Mutating an antibody Fv against a PC4 C-terminal domain-containing protein

The starting design is an antibody Fv that sits across a loop and the neighbouring strands of its target, a transcriptional coactivator p15 (PC4) C-terminal domain-containing protein from a marine sediment metagenome. The sequence shown may be just one domain of that protein.

Target: MEKEKTIDSFDVSDQFRLKLHTGQFRNEERIDLRLYVIKPEGELDIPTKKGINIHSEHLDRLIQMTEKLKNI

Starting design: VH: EVQLQQSGPELVKPGASVKISCKASGYTFTDYENHWVKQSHGKSLEWVGYTNSDGTYAGYNQKFKSKATLTLDNSSRTAYMELRSLTSEDSAVYYCVRREIGFDYEERFYWGQGTTLTVSS VL: DIKMTQSPSSMYASLGERVTITCKASQGILDVLSWFQQKPGKSPKTLIYRADNLYDGVPSRFSGSGSGQDYSLTISSLEYEDMGIYYCLQDFDKPWTFGAGTKLELK

Here is the predicted structure of the unmutated complex.
């Protein structure tokens, strides 16, 4: 079942990775952007409290909002 | 919800081996680990080791590295723990524990019902 | 290995009392700590995950707190069904390590 999918990730430091996920929660499509503690291959990375989770209907607004950062 | 069903109790002689199974049913996330925990005399909980969701990795508590072999049969959704060269010190209740990490900071632990192992001369 | 020091090892409490159980980790574990309740002959049942998040179906009289190395489980008003053994678990690093347990008995 393809309820959760990692869209992209990159290391922000030796200890932390930023991950972008999509998935379903209570029949709503959600977007999660969150810092994870990096673990060795074969182990699950551990999510931290530092993240956001929003309904996917806000995707276009999120893209527009983040594009404004290019003007600062 | 995931449910874990373990194989039944075992009474075995010292020196033998035993293989305990843990079958998962119900809906699952793709990001999970299968863990095993030993409980001695109804009190002390010790982590034995784990396998990842497709069985390509296994990791062990150093204390159990020469005692246990952990495997996963993906087609039957069944994790296995083999304990070898049994002694009375291996008598315990053994739990399989499934750790699932959701994408929005959720974490879930599902415990099997336990398998009692008695090693008796 | 991360050592979990749980206290007290046992305690007696009366119905309606506030009960607090503590676990101290030998190093920081970034709130990756869970609390379990175990009844005789039963497998452990999760109460709290990630230090302070109440598991579905667990009564609201249970709460978790703490950060870094120091964590607590609180029962705000003890009920008869709360008797049993309580354990903390850190699953931040492998090997996983558990507290030694706290046996909670009715006065």

All structures and effects on binding here are computed estimates, and none has been tested experimentally. Antibody residues are marked HC (heavy chain) or LC (light chain) and numbered sequentially along each chain; unmarked residues belong to the target.

Along the target loop, HC Y57 hydrogen-bonds to E41, while HC Y50, HC E33 and LC R50 bond to the backbone at G42, L44 and P47, respectively. LC D93 pairs with K39, LC K94 with E43, and LC D31 and LC D52 with K49. In CDR-H3, HC I101 and HC Y105 lie against the loop, and HC F103 reaches the strands. Each mutant is made from the baseline, the best design so far, and compared with it.

1. Q: What does HC Y27→D do in CDR-H1? A: It is predicted to be neutral, and the baseline stays. The tyrosine rests against M1, whereas the shorter aspartate makes no lasting contact with the target. A contact with the very end of the target chain apparently contributes little.

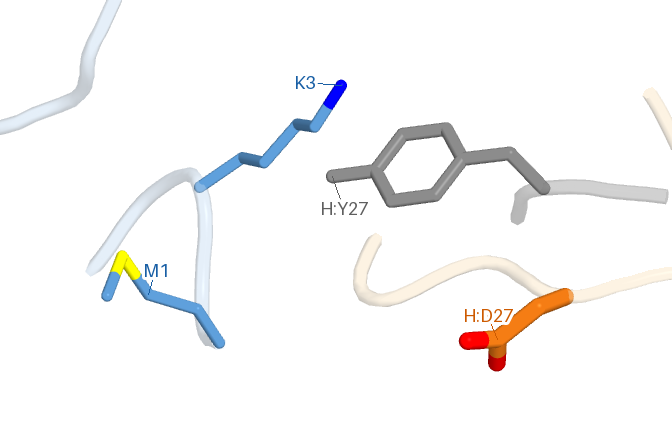
HC Y27→D is shown near target M1 and K3, with the old side chain gray, the new one orange and target residues blue. Throughout, dashed lines are the polar contacts of just the one model drawn; some don't hold up in repeat predictions, and the text doesn't count them.

2. Q: How does LC D31→W fare in CDR-L1? A: The modelled interaction gets weaker, so the mutation is dropped. The aspartate forms a salt bridge with K49; tryptophan gives that up and leans on T48. CDR-H3 contacts change too: HC F103 leaves H21 and G23, and HC Y105 trades T48 for D32. A small acid seems to suit this spot beside the lysine better than a bulky ring.

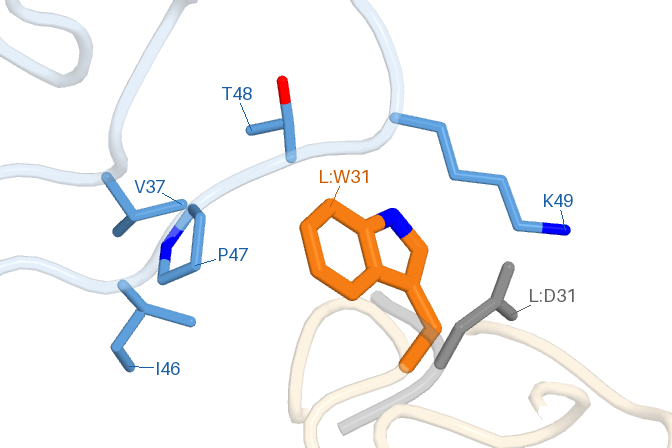
LC D31→W is shown with target V37, I46, P47, T48 and K49.

3. Q: What follows from HC E33→W in CDR-H1? A: It is predicted to be highly damaging and is discarded. The glutamate lies against L44 and hydrogen-bonds to its backbone. Tryptophan is much larger and lacks the carboxylate that can accept such a bond. The mutant has no reliably modelled placement, so this explanation rests on the old contacts alone.

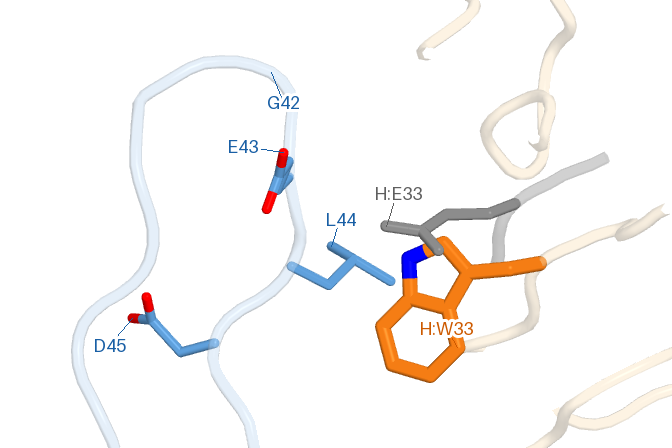
HC E33→W is shown with target G42, E43, L44 and D45.

4. Q: What happens when HC Y105→D in CDR-H3 is combined with LC F92→L in CDR-L3? A: The mutant scores below the baseline and is not kept. The tyrosine spans P47, T48 and K49, but aspartate reaches only P47. LC L92 preserves both the phenylalanine's contact with V37 and its backbone hydrogen bond to K39. The lost tyrosine surface is the likelier cause, although this pair cannot separate the effects.

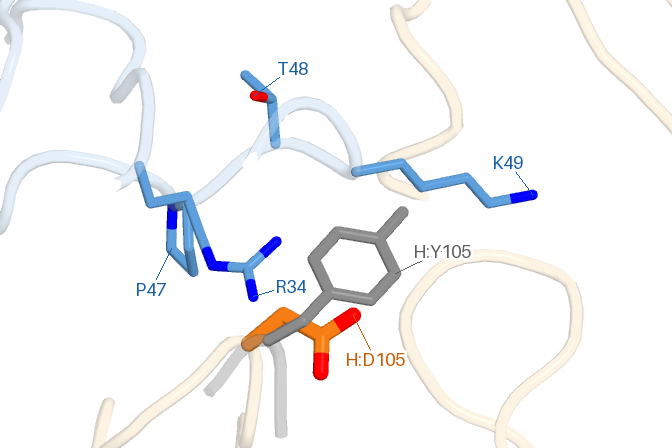
HC Y105→D is shown with target R34, P47, T48 and K49.

5. Q: What about HC D31→N in CDR-H1 together with LC F92→L? A: The pair is predicted to be advantageous and becomes the baseline. HC D31 rests on L44, while the asparagine only grazes L44 and E4. LC L92 keeps the V37 contact and the backbone bond to K39, and now also meets I46. Leucine may fit this hydrophobic patch better, and removing a negative charge near an acidic stretch of target may help, but neither mutation can be credited alone.

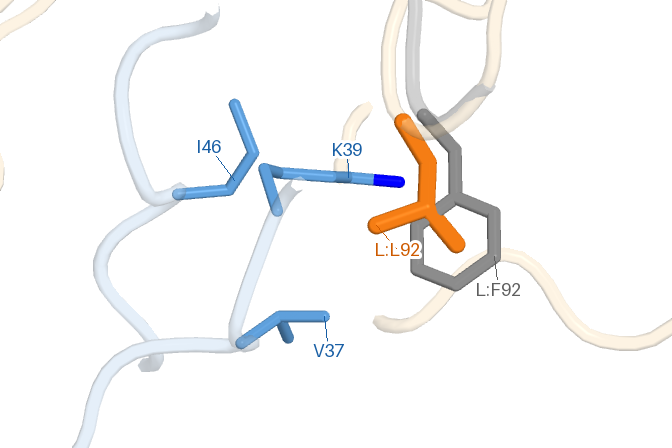
LC F92→L is shown with target V37, K39 and I46.

6. Q: How do HC F29→L in CDR-H1 and HC I101→P in CDR-H3 affect the design? A: Together they are predicted to be deleterious, and both are dropped. HC position 29 merely swaps a faint touch on E4 for one on M1. HC I101 covers L44 and P47, whereas proline retains only L44. A backbone hydrogen bond from HC F103 to E4, present in the baseline, also disappears. Proline may cover too little and constrain CDR-H3, though a contribution from HC L29 cannot be excluded.

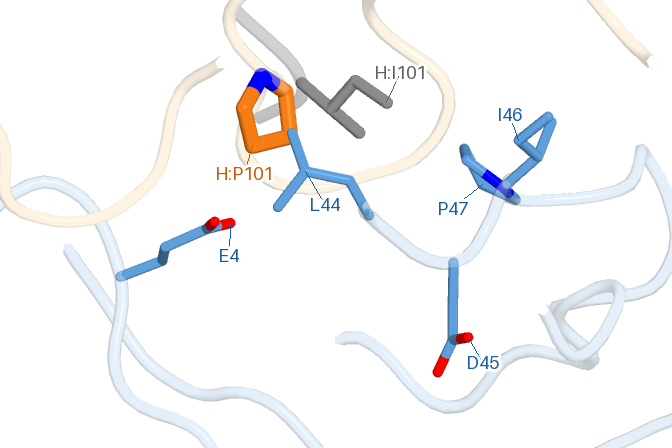
HC I101→P is shown with target E4, L44, D45, I46 and P47.

7. Q: What is the effect of HC N31→D with HC I101→D? A: The modelled interaction gets much weaker, and the baseline stands. The restored HC D31 only brushes L44. HC D101 keeps L44 but loses P47, and HC F103 again loses its bond to E4. New salt bridges, HC R108 with E4 and LC D56 with R26, do not compensate. A charge against nonpolar leucine and proline is probably costly, but this mutant also undoes part of the pair adopted earlier.

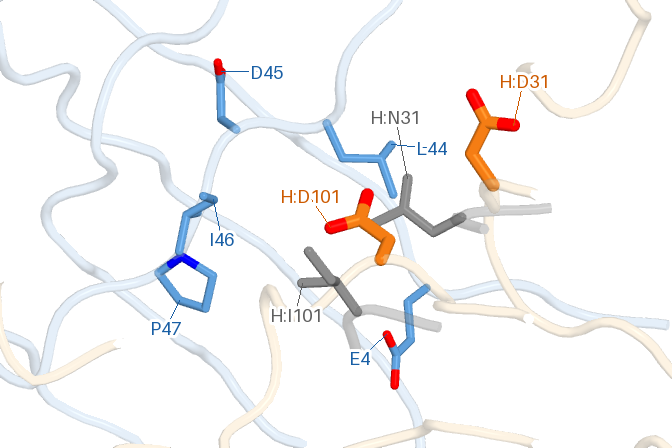
HC I101→D and HC N31→D are shown with target E4, L44, D45, I46 and P47.

8. Q: What does HC Y105→D do as a single mutation? A: It is predicted to be very harmful and is rejected. The aspartate stays on P47 and forms a salt bridge with R34, but gives up T48 and K49. With the mutation now isolated, it appears that an ion pair cannot replace the broad ring lying along the target loop.

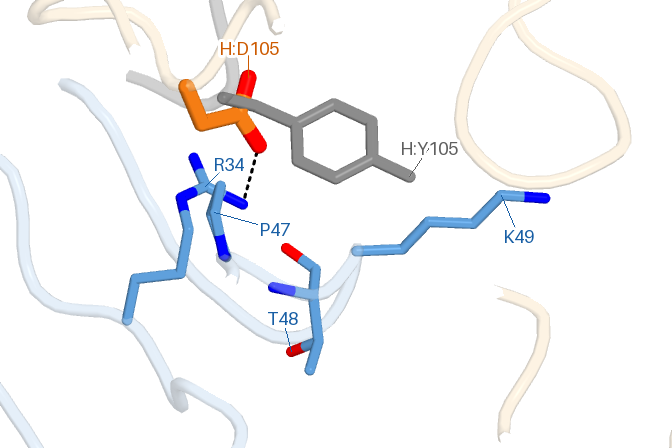
HC Y105→D is shown with target R34, P47, T48 and K49.

9. Q: How does HC T28→Y in CDR-H1 compare? A: It is predicted to be tolerated, with no gain to carry forward. The threonine only skims E2, and tyrosine finds no stable partner. Extra bulk at this edge of the site seems to add nothing useful.

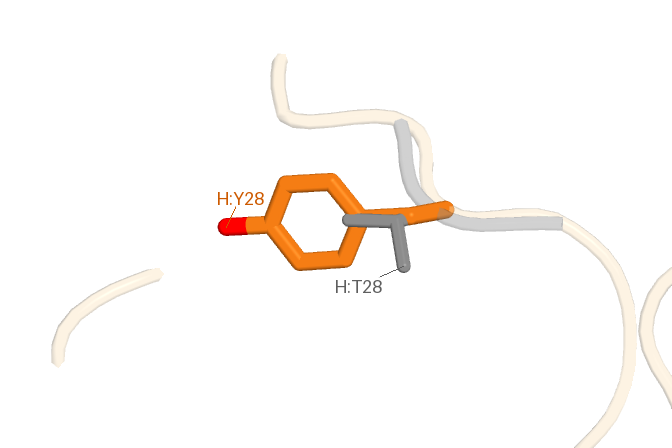
HC T28→Y is shown with no target residue close enough to be drawn.

10. Q: What comes of pairing HC E33→L with HC F103→S? A: The mutant scores far below the baseline and is set aside. Leucine cannot make the glutamate's hydrogen bond to the L44 backbone. Serine is too small to replace a ring that contacts E4, H21, G23, Q24, F25, R30 and D32. No trustworthy binding arrangement emerges, and either loss, or both, could be responsible.

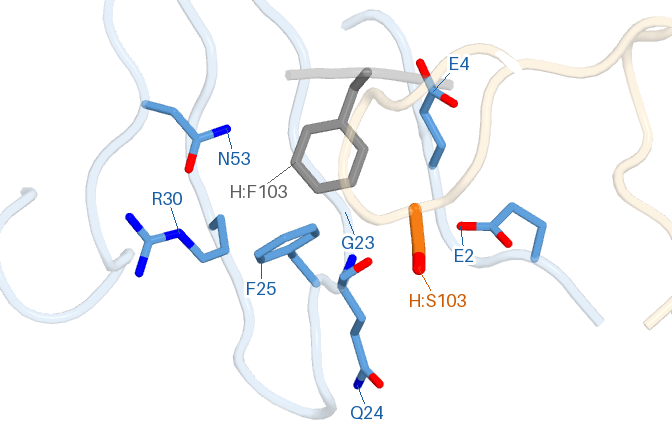
HC F103→S is shown with target E4, G23, Q24, F25, R30 and N53, with the mutant laid onto the earlier design's pose.

11. Q: What does HC Y105→R do? A: It is predicted to be strongly deleterious and is not retained. Arginine forms a salt bridge with E4, hydrogen-bonds to Y36 and touches D32, R34 and P47. However, it leaves T48 and K49, while HC Y50 loses its close fit with G42 and HC D104 leaves N53. Both charged replacements abandon the same stretch of loop, suggesting that tyrosine's coverage there matters more than new polar contacts.

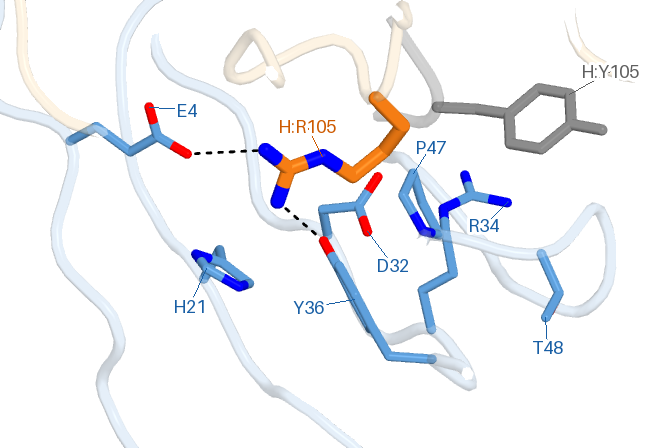
HC Y105→R is shown with target E4, H21, D32, R34, Y36, P47 and T48.

12. Q: How does the design respond to HC F103→E? A: The modelled interaction becomes far weaker, so phenylalanine stays. The ring's broad contact with the strands shrinks to glancing touches on E4, Q24 and F25, and the backbone bond to E4 goes. HC Y50 also loses G42, and HC D104 loses N53. Gains elsewhere, including hydrogen bonds from HC R99 to L44 and LC D91 to K39, fall short. Glutamate lacks the flat surface and may be repelled by E4 and D32.

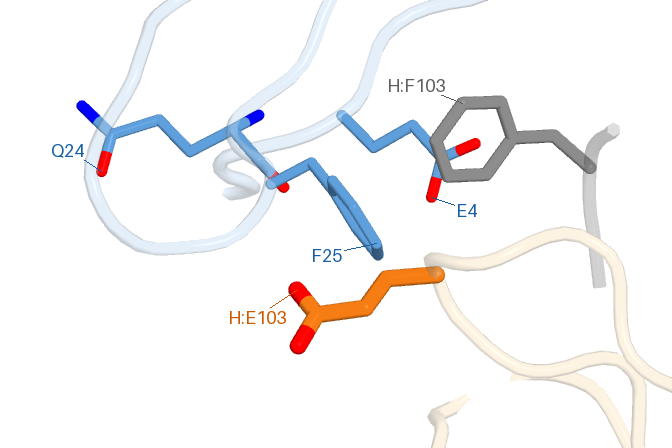
HC F103→E is shown with target E4, Q24 and F25, with the old binder laid onto the new pose.

13. Q: What do HC N31→S and the CDR-H2 mutation HC A58→T do together? A: They are predicted to be harmless but no better, and neither is adopted. Serine settles against L44, which asparagine only grazes, and HC Y105 picks up R34. HC position 58 makes no persistent target contact as either residue. HC position 31 therefore seems to accept more than one small, uncharged polar side chain.

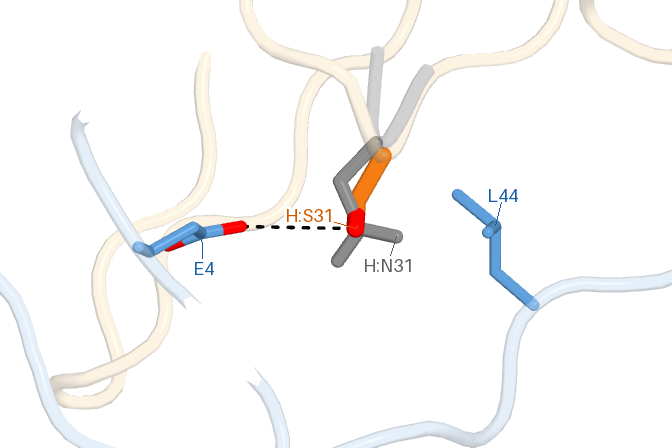
HC N31→S is shown with target E4 and L44.

14. Q: What is the result of HC F103→Y? A: The mutant scores about level with the baseline, which remains in place. Tyrosine keeps H21 and E4, including the backbone bond, but loses the ring's other contacts. HC Y105 gains R34 and HC D104 loses N53. The contacts alone do not explain why so little changes, but the contrast with glutamate suggests that the aromatic ring is what counts.

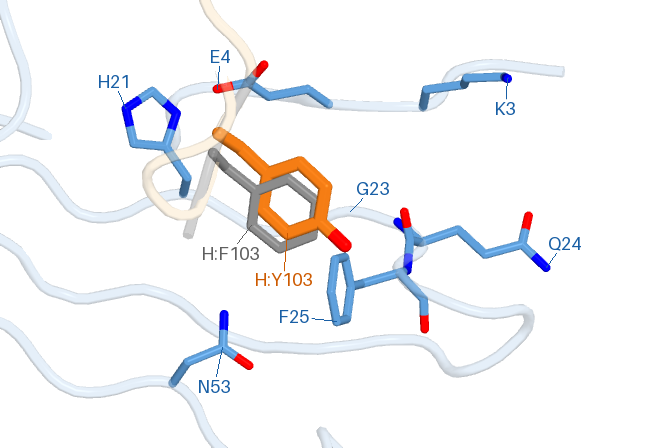
HC F103→Y is shown with target E4, H21, G23, Q24, F25 and N53.

15. Q: How does HC E33→K fare? A: It is predicted to be severely damaging and is discarded. Lysine reverses the charge and cannot accept a hydrogen bond from the L44 backbone, and the complex cannot be modelled with confidence. Tryptophan, lysine and (in a pair) leucine all end this way, pointing to a specific need for the glutamate's bond.

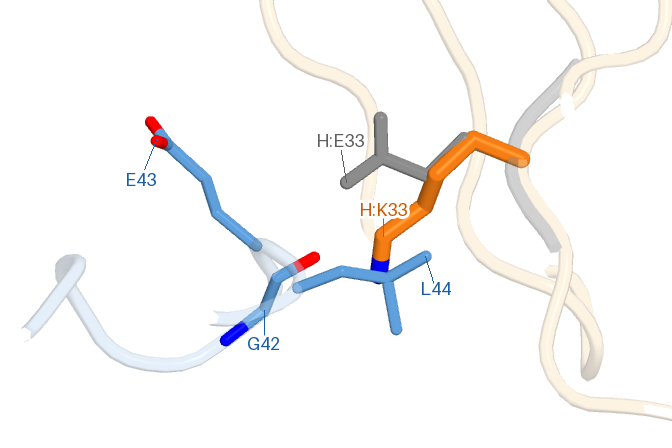
HC E33→K is shown with target G42, E43 and L44, with the mutant laid onto the earlier design's pose.

16. Q: What does HC D104→G do in CDR-H3? A: It is predicted to be beneficial and becomes the baseline. The aspartate rests on N53 and hydrogen-bonds through its backbone to D32; glycine only lightly touches D32, R34, Y36, P47 and N53. Direct contacts do not explain the gain. Removing an acid near D32, or freeing the backbone between HC F103 and HC Y105, may be responsible.

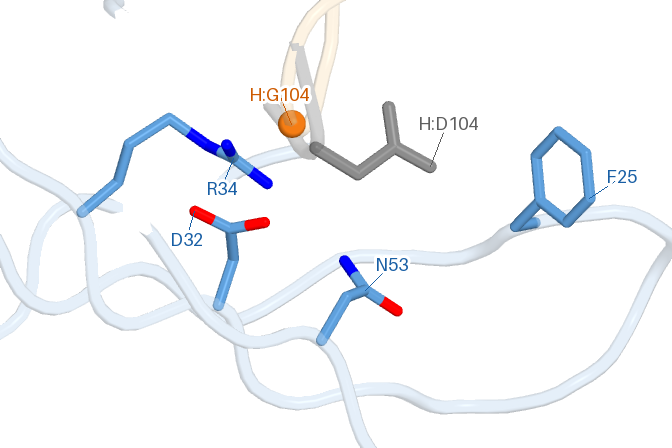
HC D104→G is shown with target F25, D32, R34 and N53.

The best design overall carries HC D31→N, HC D104→G and LC F92→L. Its predicted binding is far better than that of the start, and its modelled interface is moderately confident.

Final design: VH: EVQLQQSGPELVKPGASVKISCKASGYTFTNYENHWVKQSHGKSLEWVGYTNSDGTYAGYNQKFKSKATLTLDNSSRTAYMELRSLTSEDSAVYYCVRREIGFGYEERFYWGQGTTLTVSS VL: DIKMTQSPSSMYASLGERVTITCKASQGILDVLSWFQQKPGKSPKTLIYRADNLYDGVPSRFSGSGSGQDYSLTISSLEYEDMGIYYCLQDLDKPWTFGAGTKLELK

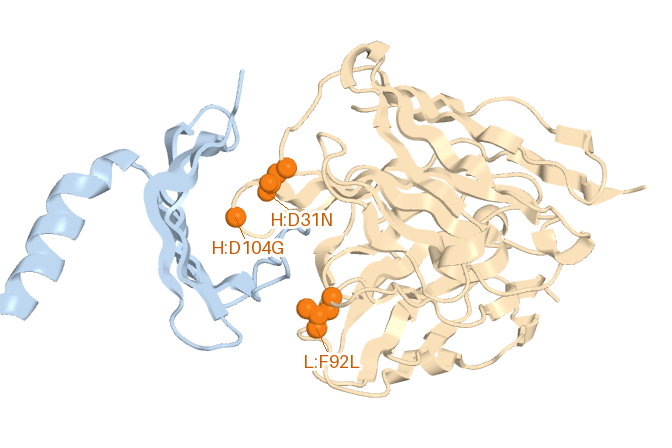
The whole final complex is shown with the target pale blue, the binder pale orange and the side chains that differ from the start as orange spheres.

For this target, the predictions favor a binder that follows the K39 to K49 loop while laying an aromatic ring on the strands. The clearest preferences are glutamate at HC 33 for the L44 backbone, phenylalanine or tyrosine at HC 103 near E4 and H21, tyrosine at HC 105 along P47 to K49, and aspartate at LC 31 for K49. Glycine is favored over aspartate at HC 104. Paired mutations give more tentative support to isoleucine at HC 101 over L44 and P47, leucine at LC 92 against V37 and I46, and a small neutral polar residue at HC 31. The loop contacts of HC Y50, HC Y57, LC R50, LC D93 and LC K94 persist but are not probed by mutation, while HC 27, HC 28 and HC 58 appear permissive. The predictions argue against replacing HC E33, putting a bulky ring at LC 31, or exchanging the nonpolar and aromatic side chains of CDR-H3 for charged ones, even when a new salt bridge forms.